# Editing a minibinder against a helicase-associated protein

The target is a helicase-associated protein from Micrococcaceae, or possibly one domain of it.

Target sequence: MLDEKKTIESVARFFAEHGRWPSAASSSSYESAAGIWLNLQRVADTAGTIDPFRASFLDQHLPGWRACSEDIWQERARDASDFILAHGRLPAFNAEAKGEQLIAIWLANQRALKQGDQLPFARLTWLDAHCPGWLGELPAKTIRVTRPVFGLKRHPS

Starting binder: MEETVREALKLLIRESGENSGEPFDPEVVSSLEDAVDRMPDSNLEIVLVAIAESPGESPLNILLAFLEEARRQ

Predicted structure:
């Protein structure tokens, strides 16, 4: 019996039971592992390297597994909101828990998009409403809209 | 984490830097590849998942965001 087939069946049961895909950012190690696995399938699909047999099997057993960009964003945004509201703080980049690290990096990406004027208004509005303090404790000027983080002249080590 | 994972990420970075609307300086791309070589395995997994969770965004930009956050430690 292939470990792969067992994983697909497990993810299907998760979706049937919860009405959502497992989250890589979950504090449950079981859910986190399933979410990571699913996201790696999505990367392989996007890159065109996924085994066609596997892609067909996923379509059959996990309808909607190729979640659209908006669905993926909403899942991560909800994870971020849940974390902030439950803990009263932003997730730490250097946290030991992998799920917390993932949320922290995801929020950093949203901040970078906002600084570059690339964050769609609907997403900005949602984060402002549901993720108190998501821009960080630093004011917008400290984060600086002129920041070159995605700048083309820095050589990060 | 396997050496093939590091090589895959380096290929994504190089491809992203060559195909962007504003191609990056080759020295910047090479420096990022060196950083991937030095990166702990746990960080590589995090970066790859972050790429998966940001469809339509450049893998190079996601790596840059990760490295900038690490520098702010």

Nothing here was tested at the bench: all structures and binding effects are computed predictions.

## Helices 2 and 4

Problem: Trial 1 makes Asn61→Ala and Phe66→Val in the starting binder, our first parent. Is the variant a weaker or stronger partner for the target?

Solution: Much weaker, by prediction. In helix 4, Asn61 rests against the target's Phe150, and Phe66 against its Phe93 and Ile105. The variant cannot be placed reliably. Shrinking both side chains may strip away packing, but their effects cannot be separated.

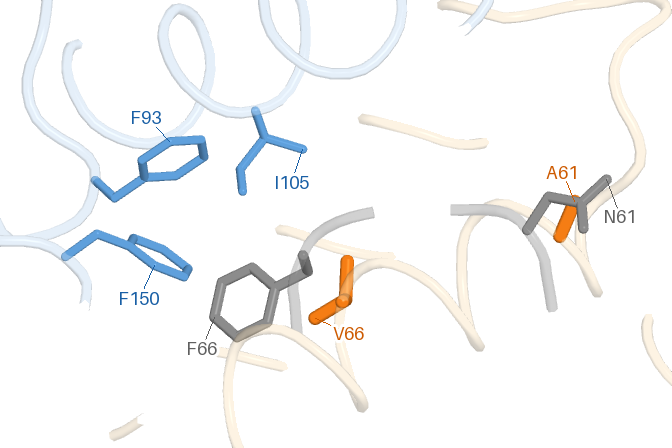
Phe66→Val and Asn61→Ala with Phe93, Ile105 and Phe150; in close-ups, old side chains are gray, new ones orange and target residues blue. Only one of the repeated predictions is pictured each time, with dashes for its possible hydrogen bonds; a bond that most other predictions lack is treated as absent in the text.

Problem: Are trial 2's edits, Glu27→Arg in helix 2 and Leu67→Val in helix 4, likely to make the binder stickier toward the target?

Solution: No, it is predicted to be less sticky, and its placement becomes uncertain. Neither original residue touches the target consistently, so contacts do not explain the loss.

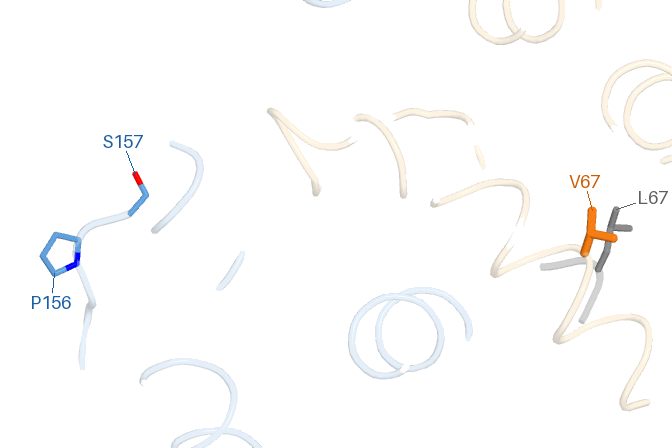
Leu67→Val with the target's Pro156 and Ser157.

Problem: Does Ile62→Ala, trial 3, leave the binder's affinity intact?

Solution: No, predicted affinity drops. Ile62, in helix 4, only grazes the target's Asn109, yet with alanine no dependable binding arrangement emerges. Isoleucine may support the binder's own fold.

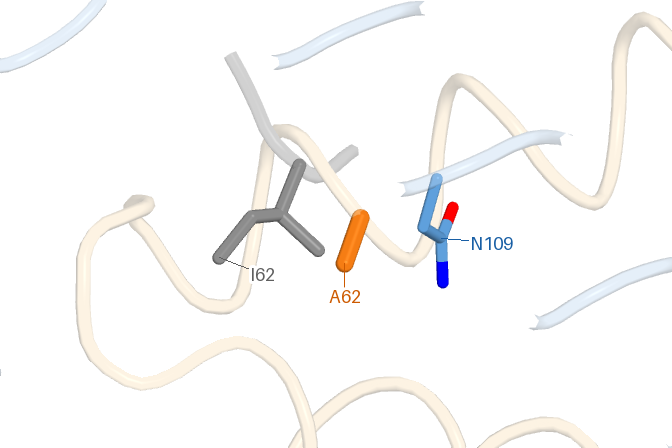
Ile62→Ala with the target's Asn109.

## Helix 3 and the loops

Problem: Does the Ile46→Leu variant of trial 4 outperform the parent at binding?

Solution: Yes, it is predicted to, and it becomes the parent. In helix 3, isoleucine lies against the target's Lys98 and Leu102. With leucine the binder shifts, keeping Leu102 and exchanging Lys98 for Gln101 and Ile105. The two side chains are equally large, so leucine's branch, farther from the backbone, probably fits this surface better.

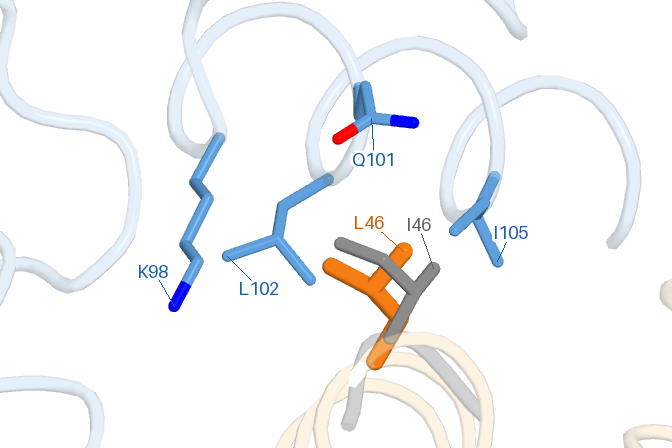
Ile46→Leu with the target's Lys98, Gln101, Leu102 and Ile105.

Problem: Is binding impaired by Ser54→Asn in trial 5?

Solution: Yes, modelled binding is impaired. Ser54, in the loop after helix 3, brushes the target's Trp106 and Asn109, whereas asparagine forms a hydrogen bond to its Gln110. A new bond need not be a net gain, since polar groups must give up water to make it.

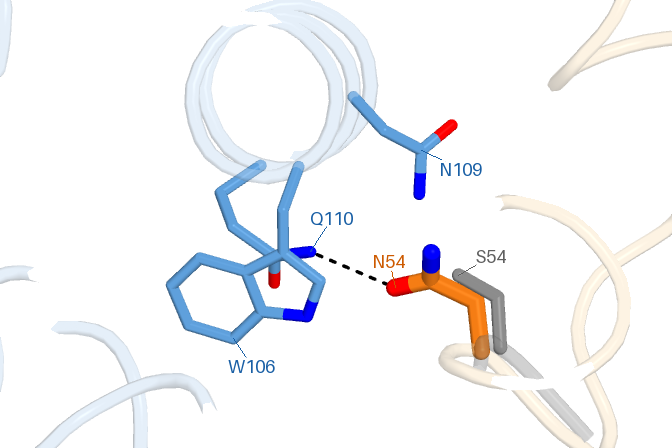
Ser54→Asn with the target's Trp106, Asn109 and Gln110.

Problem: Is trial 6's Val49→Tyr variant a weaker or stronger partner?

Solution: Weaker, the prediction says. Val49, in helix 3, nestles against the target's Ile36, Asn39 and Leu102. Tyrosine keeps only Leu102 and adds Ala25. The binder moves, and its Glu45, Leu48 and Glu53 lose, respectively, packing with the target's Ile36, packing with Val43 and a hydrogen bond to Asn39. The ring seems too bulky here.

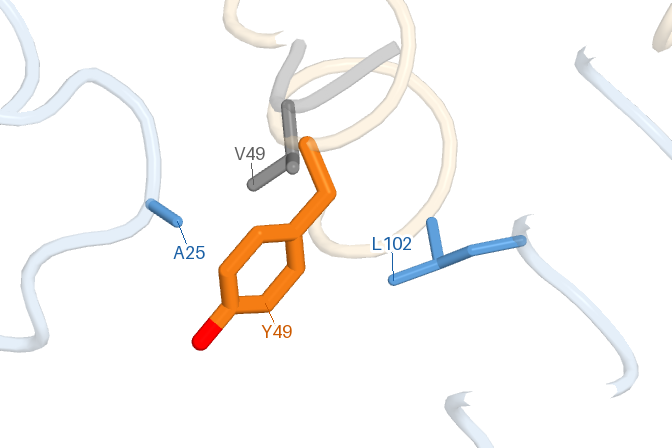
Val49→Tyr with the target's Ala25 and Leu102, the old binder overlaid on the new pose.

Problem: Is Ser54→Trp, trial 7, likely to make the binder stickier?

Solution: No, it is expected to be far less sticky. Serine's light touch on the target's Trp106 and Asn109 gives way to an uncertain placement of the whole binder. The loop probably lacks room for a large double ring.

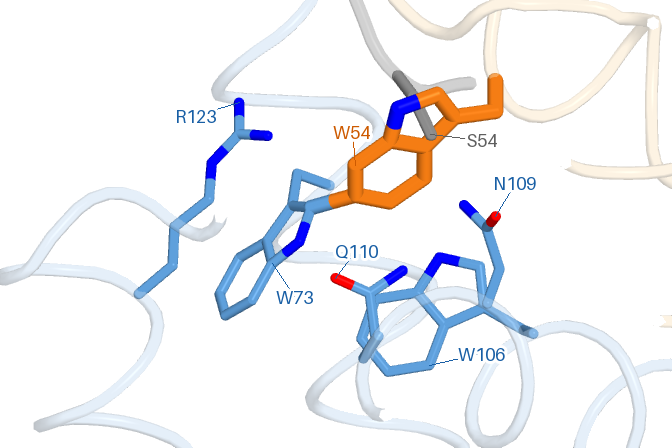
Ser54→Trp with the target's Trp73, Trp106, Asn109, Gln110 and Arg123.

Problem: Does Glu22→Trp, trial 8, leave affinity intact?

Solution: No, computed affinity falls. Glu22, in the loop before helix 2, has no lasting target contact, while tryptophan reaches the target's Val149. The added packing does not account for the decline.

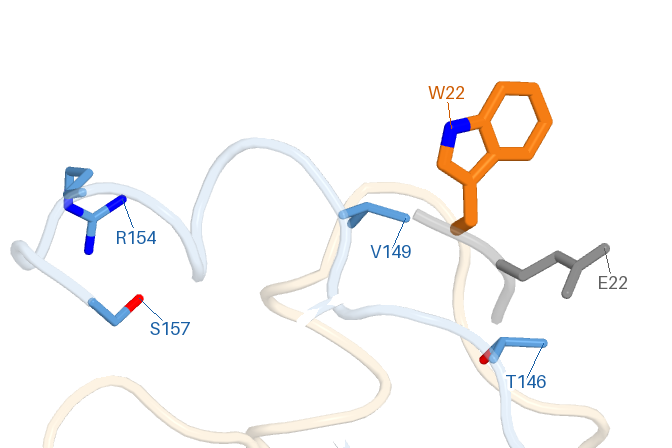
Glu22→Trp with the target's Thr146, Val149, Arg154 and Ser157.

## The helices and their flanking loops

Problem: Trial 9 repeats Ile62→Ala, now alongside Leu46. Does this variant outperform the parent?

Solution: No, it is predicted to fall far behind. Removing a side chain that hardly meets the target's Asn109 again leaves the complex ill-defined, consistent with a structural role for isoleucine.

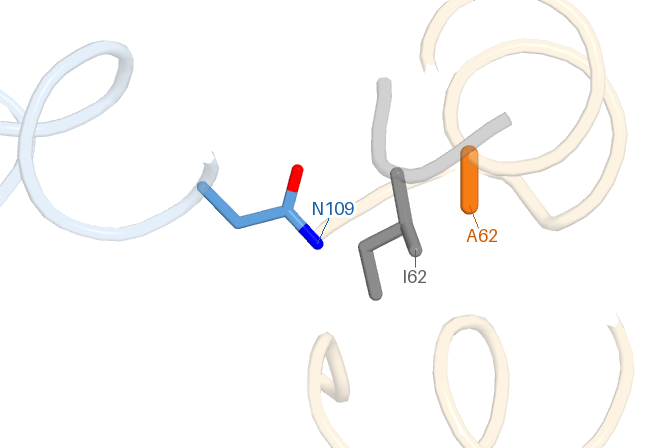
Ile62→Ala with the target's Asn109.

Problem: Is binding impaired by Ser31→Gln and Glu45→Asp in trial 10?

Solution: Yes, severely in the prediction, with no trustworthy placement. Ser31, in helix 2, has no regular target partner. Glu45, in helix 3, packs against the target's Ile36 and forms a salt bridge with its Lys98. Aspartate keeps the charge but may be too short, although the other edit could also contribute.

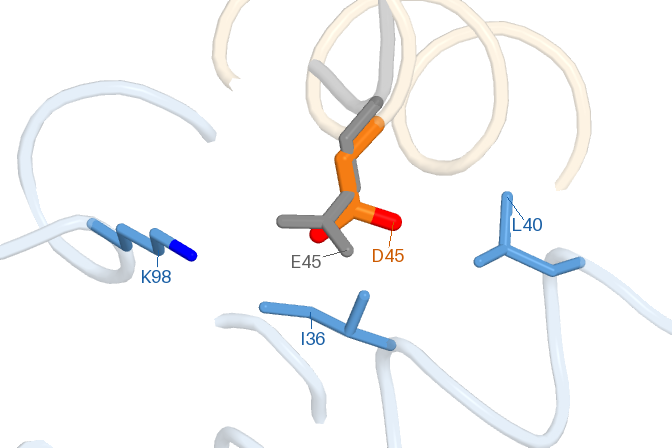
Glu45→Asp with the target's Ile36, Leu40 and Lys98, the variant overlaid on the parent's pose.

Problem: With Glu22→Leu and Leu46→Glu, is trial 11's variant a weaker or stronger partner?

Solution: Far weaker, as modelled, and its position is unresolved. Glu22 has no persistent contact to lose, but Leu46 sits against the target's Gln101, Leu102 and Ile105. Burying a charge on that largely oily patch is a plausible cost, though neither edit is tested alone.

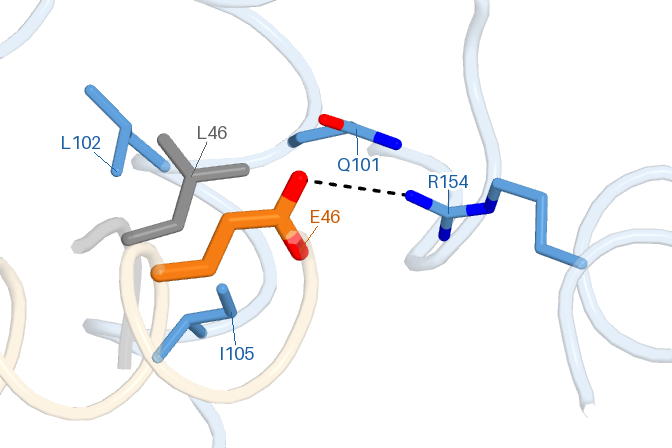
Leu46→Glu with the target's Gln101, Leu102, Ile105 and Arg154.

Problem: Is Pro26→Ile, trial 12, likely to make the binder stickier?

Solution: No, the prediction is much less sticky, without a clear binding arrangement. Pro26 does not regularly touch the target, so contacts offer no explanation. Its rigid ring may help start helix 2.

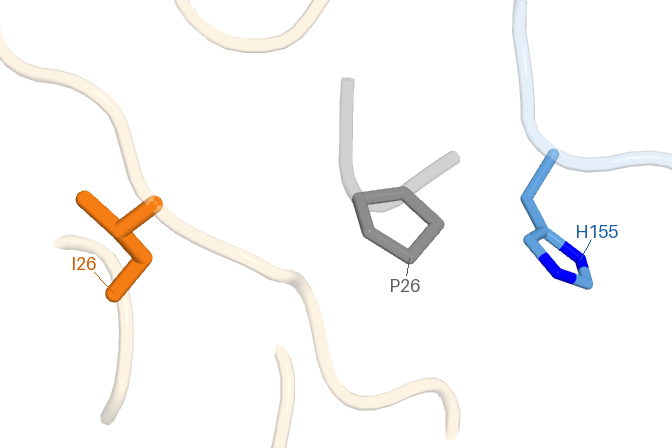
Pro26→Ile with the target's His155, the variant overlaid on the parent's pose.

Problem: Does Phe24→His, trial 13, leave affinity intact?

Solution: Yes, predicted affinity is about the same, and the parent stays. Neither ring holds a steady target contact from this loop position, which may explain the tolerance.

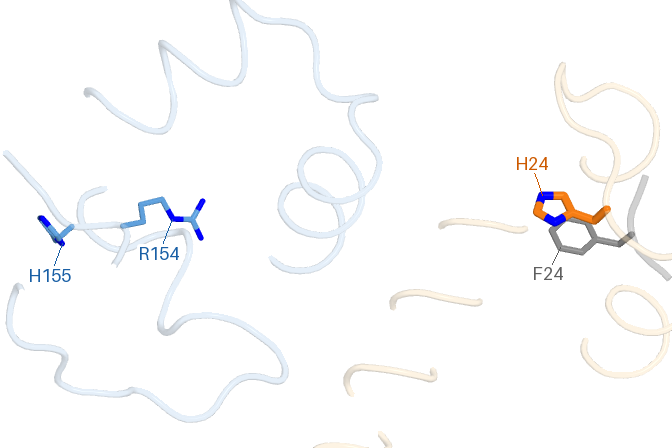
Phe24→His with the target's Arg154 and His155.

Problem: Does trial 14's Leu48→Glu variant outperform the parent?

Solution: No, it underperforms in the prediction. Leu48, in helix 3, covers the target's Leu40 and Val43; glutamate keeps only Leu40. As the binder shifts, its Leu46 trades the target's Ile105 for Lys98, its Ile62 settles against Asn109, and its Leu12 leaves Ala47. A carboxylate presumably suits this hydrophobic patch poorly.

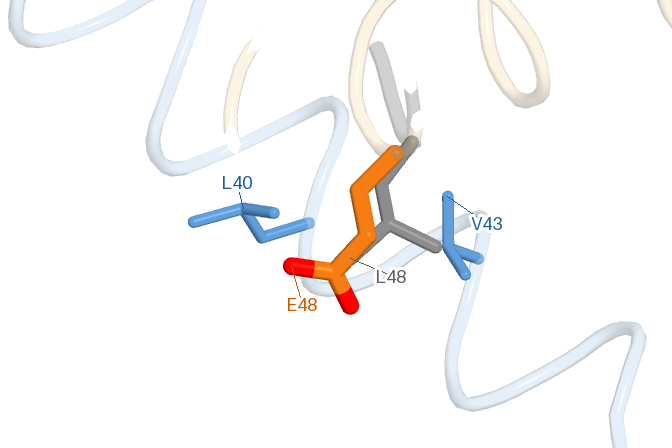
Leu48→Glu with the target's Leu40 and Val43.

## Helix 4 and the loop leading into it

Problem: Is binding impaired by Pro55→Ser in trial 15?

Solution: Yes, modelled binding suffers greatly. Pro55 lies against the target's Ser69 and Ile72, with a backbone hydrogen bond to Ser69. Serine merely skims Ser69, Trp73 and Arg123. The binder's Glu45 and Glu69 also lose their packing with the target's Ile36 and Ala108, respectively. Proline likely supplies both a nonpolar surface and a stiff loop.

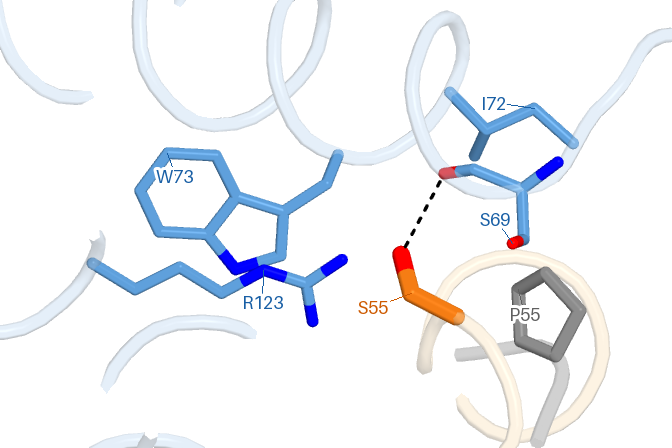
Pro55→Ser with the target's Ser69, Ile72, Trp73 and Arg123.

Problem: Trial 16 combines Leu12→Arg and Glu57→Leu. Is the variant a weaker or stronger partner?

Solution: It is predicted to be much weaker and cannot be positioned with confidence. Leu12, in helix 1, meets the target's Thr46 and Ala47, while Glu57, in the loop, meets its Leu113. Adding a charge at one site or removing one at the other could be responsible.

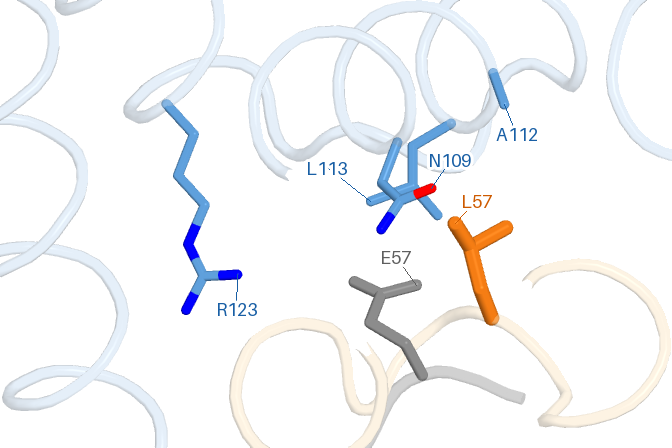
Glu57→Leu with the target's Asn109, Ala112, Leu113 and Arg123.

Problem: Is Ile62→His, trial 17, likely to make the binder stickier?

Solution: No, it is expected to be far less sticky, with its placement in doubt. Isoleucine's faint contact with the target's Asn109 explains little. Since both alanine and histidine fare poorly, the position seems to need aliphatic bulk.

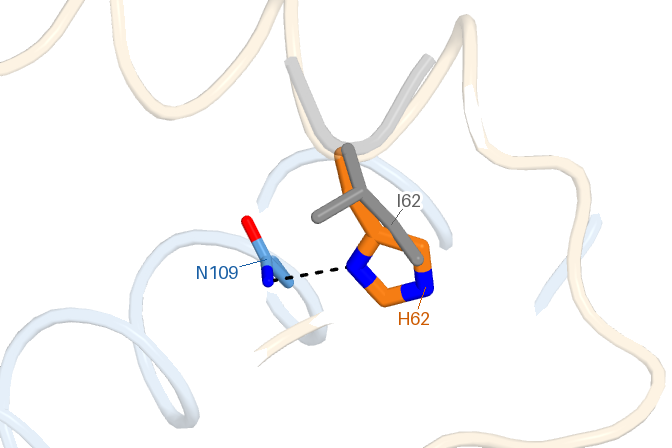
Ile62→His with the target's Asn109.

Problem: Does Ala65→Val, trial 18, leave affinity intact?

Solution: No, predicted affinity actually rises sharply, and this variant becomes the parent. In the outgoing parent, Ala65 of helix 4 has no stable target contact. Valine reaches the target's Ala108, probably filling a gap with its two extra carbons. The gain comes even though the binder's Leu46 loses touch with the target's Ile105.

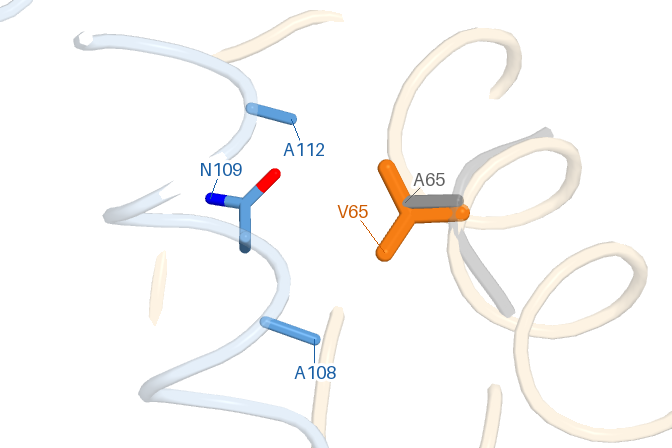
Ala65→Val with the target's Ala108, Asn109 and Ala112.

Problem: With Ser54→Asn and Glu57→Asp, does trial 19's variant outperform the parent?

Solution: Yes, it is predicted to, and both loop edits are kept. The binder shifts. Where serine only brushed the target, Asn54 hydrogen bonds to Trp106, Asn109 and Gln110 and packs against Asn109. Asp57 retains glutamate's hydrogen bond to the target's Asn109 but gives up packing on Leu113. Asn54 alone was unfavorable in trial 5, so its value may depend on Asp57, Val65 or both.

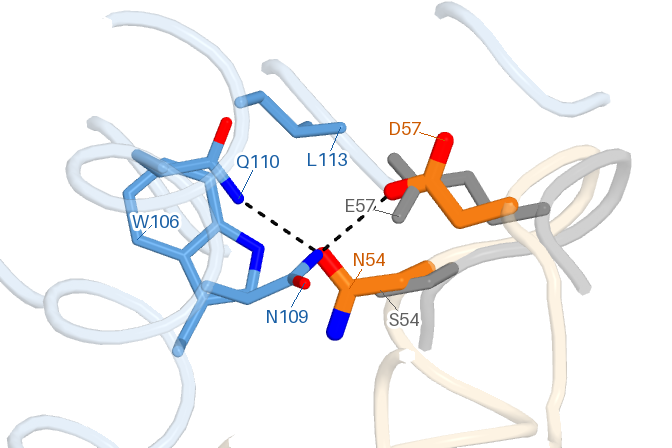
Ser54→Asn and Glu57→Asp with the target's Trp106, Asn109, Gln110 and Leu113.

## The whole interface

The best design carries Ile46→Leu, Ser54→Asn, Glu57→Asp and Ala65→Val. It is predicted to bind far better than the starting binder, through a confidently modelled interface.

Final binder: MEETVREALKLLIRESGENSGEPFDPEVVSSLEDAVDRMPDSNLELVLVAIAENPGDSPLNILLVFLEEARRQ

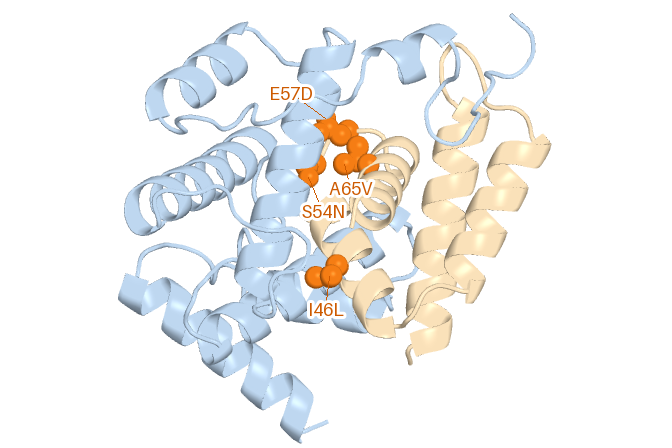
The final complex, with the target pale blue, the binder pale orange and side chains that differ from the start as orange spheres.

On helix 3, the predictions favor nonpolar side chains of modest size: Leu46 against the target's Gln101 and Leu102, Leu48 against its Leu40 and Val43, and Val49 against its Ile36, Asn39 and Leu102. On helix 4 they favor Val65 against the target's Ala108 and Asn109. In the loop between, they favor Pro55 on the target's Ser69 and Ile72, with polar Asn54 and Asp57 together bonding to the region around its Asn109.

The binder's Phe66 covers the target's Phe93 and Ile105, its Glu45 pairs with Lys98, and its Leu12 meets Thr46 and Ala47. Keeping these looks prudent, although each was changed only alongside another edit.

The predictions argue against bulky rings at binder positions 22, 49 and 54, a negative charge at 48 and probably 46, and replacing Pro26 or Ile62, which seem to matter despite having little or no contact with the target.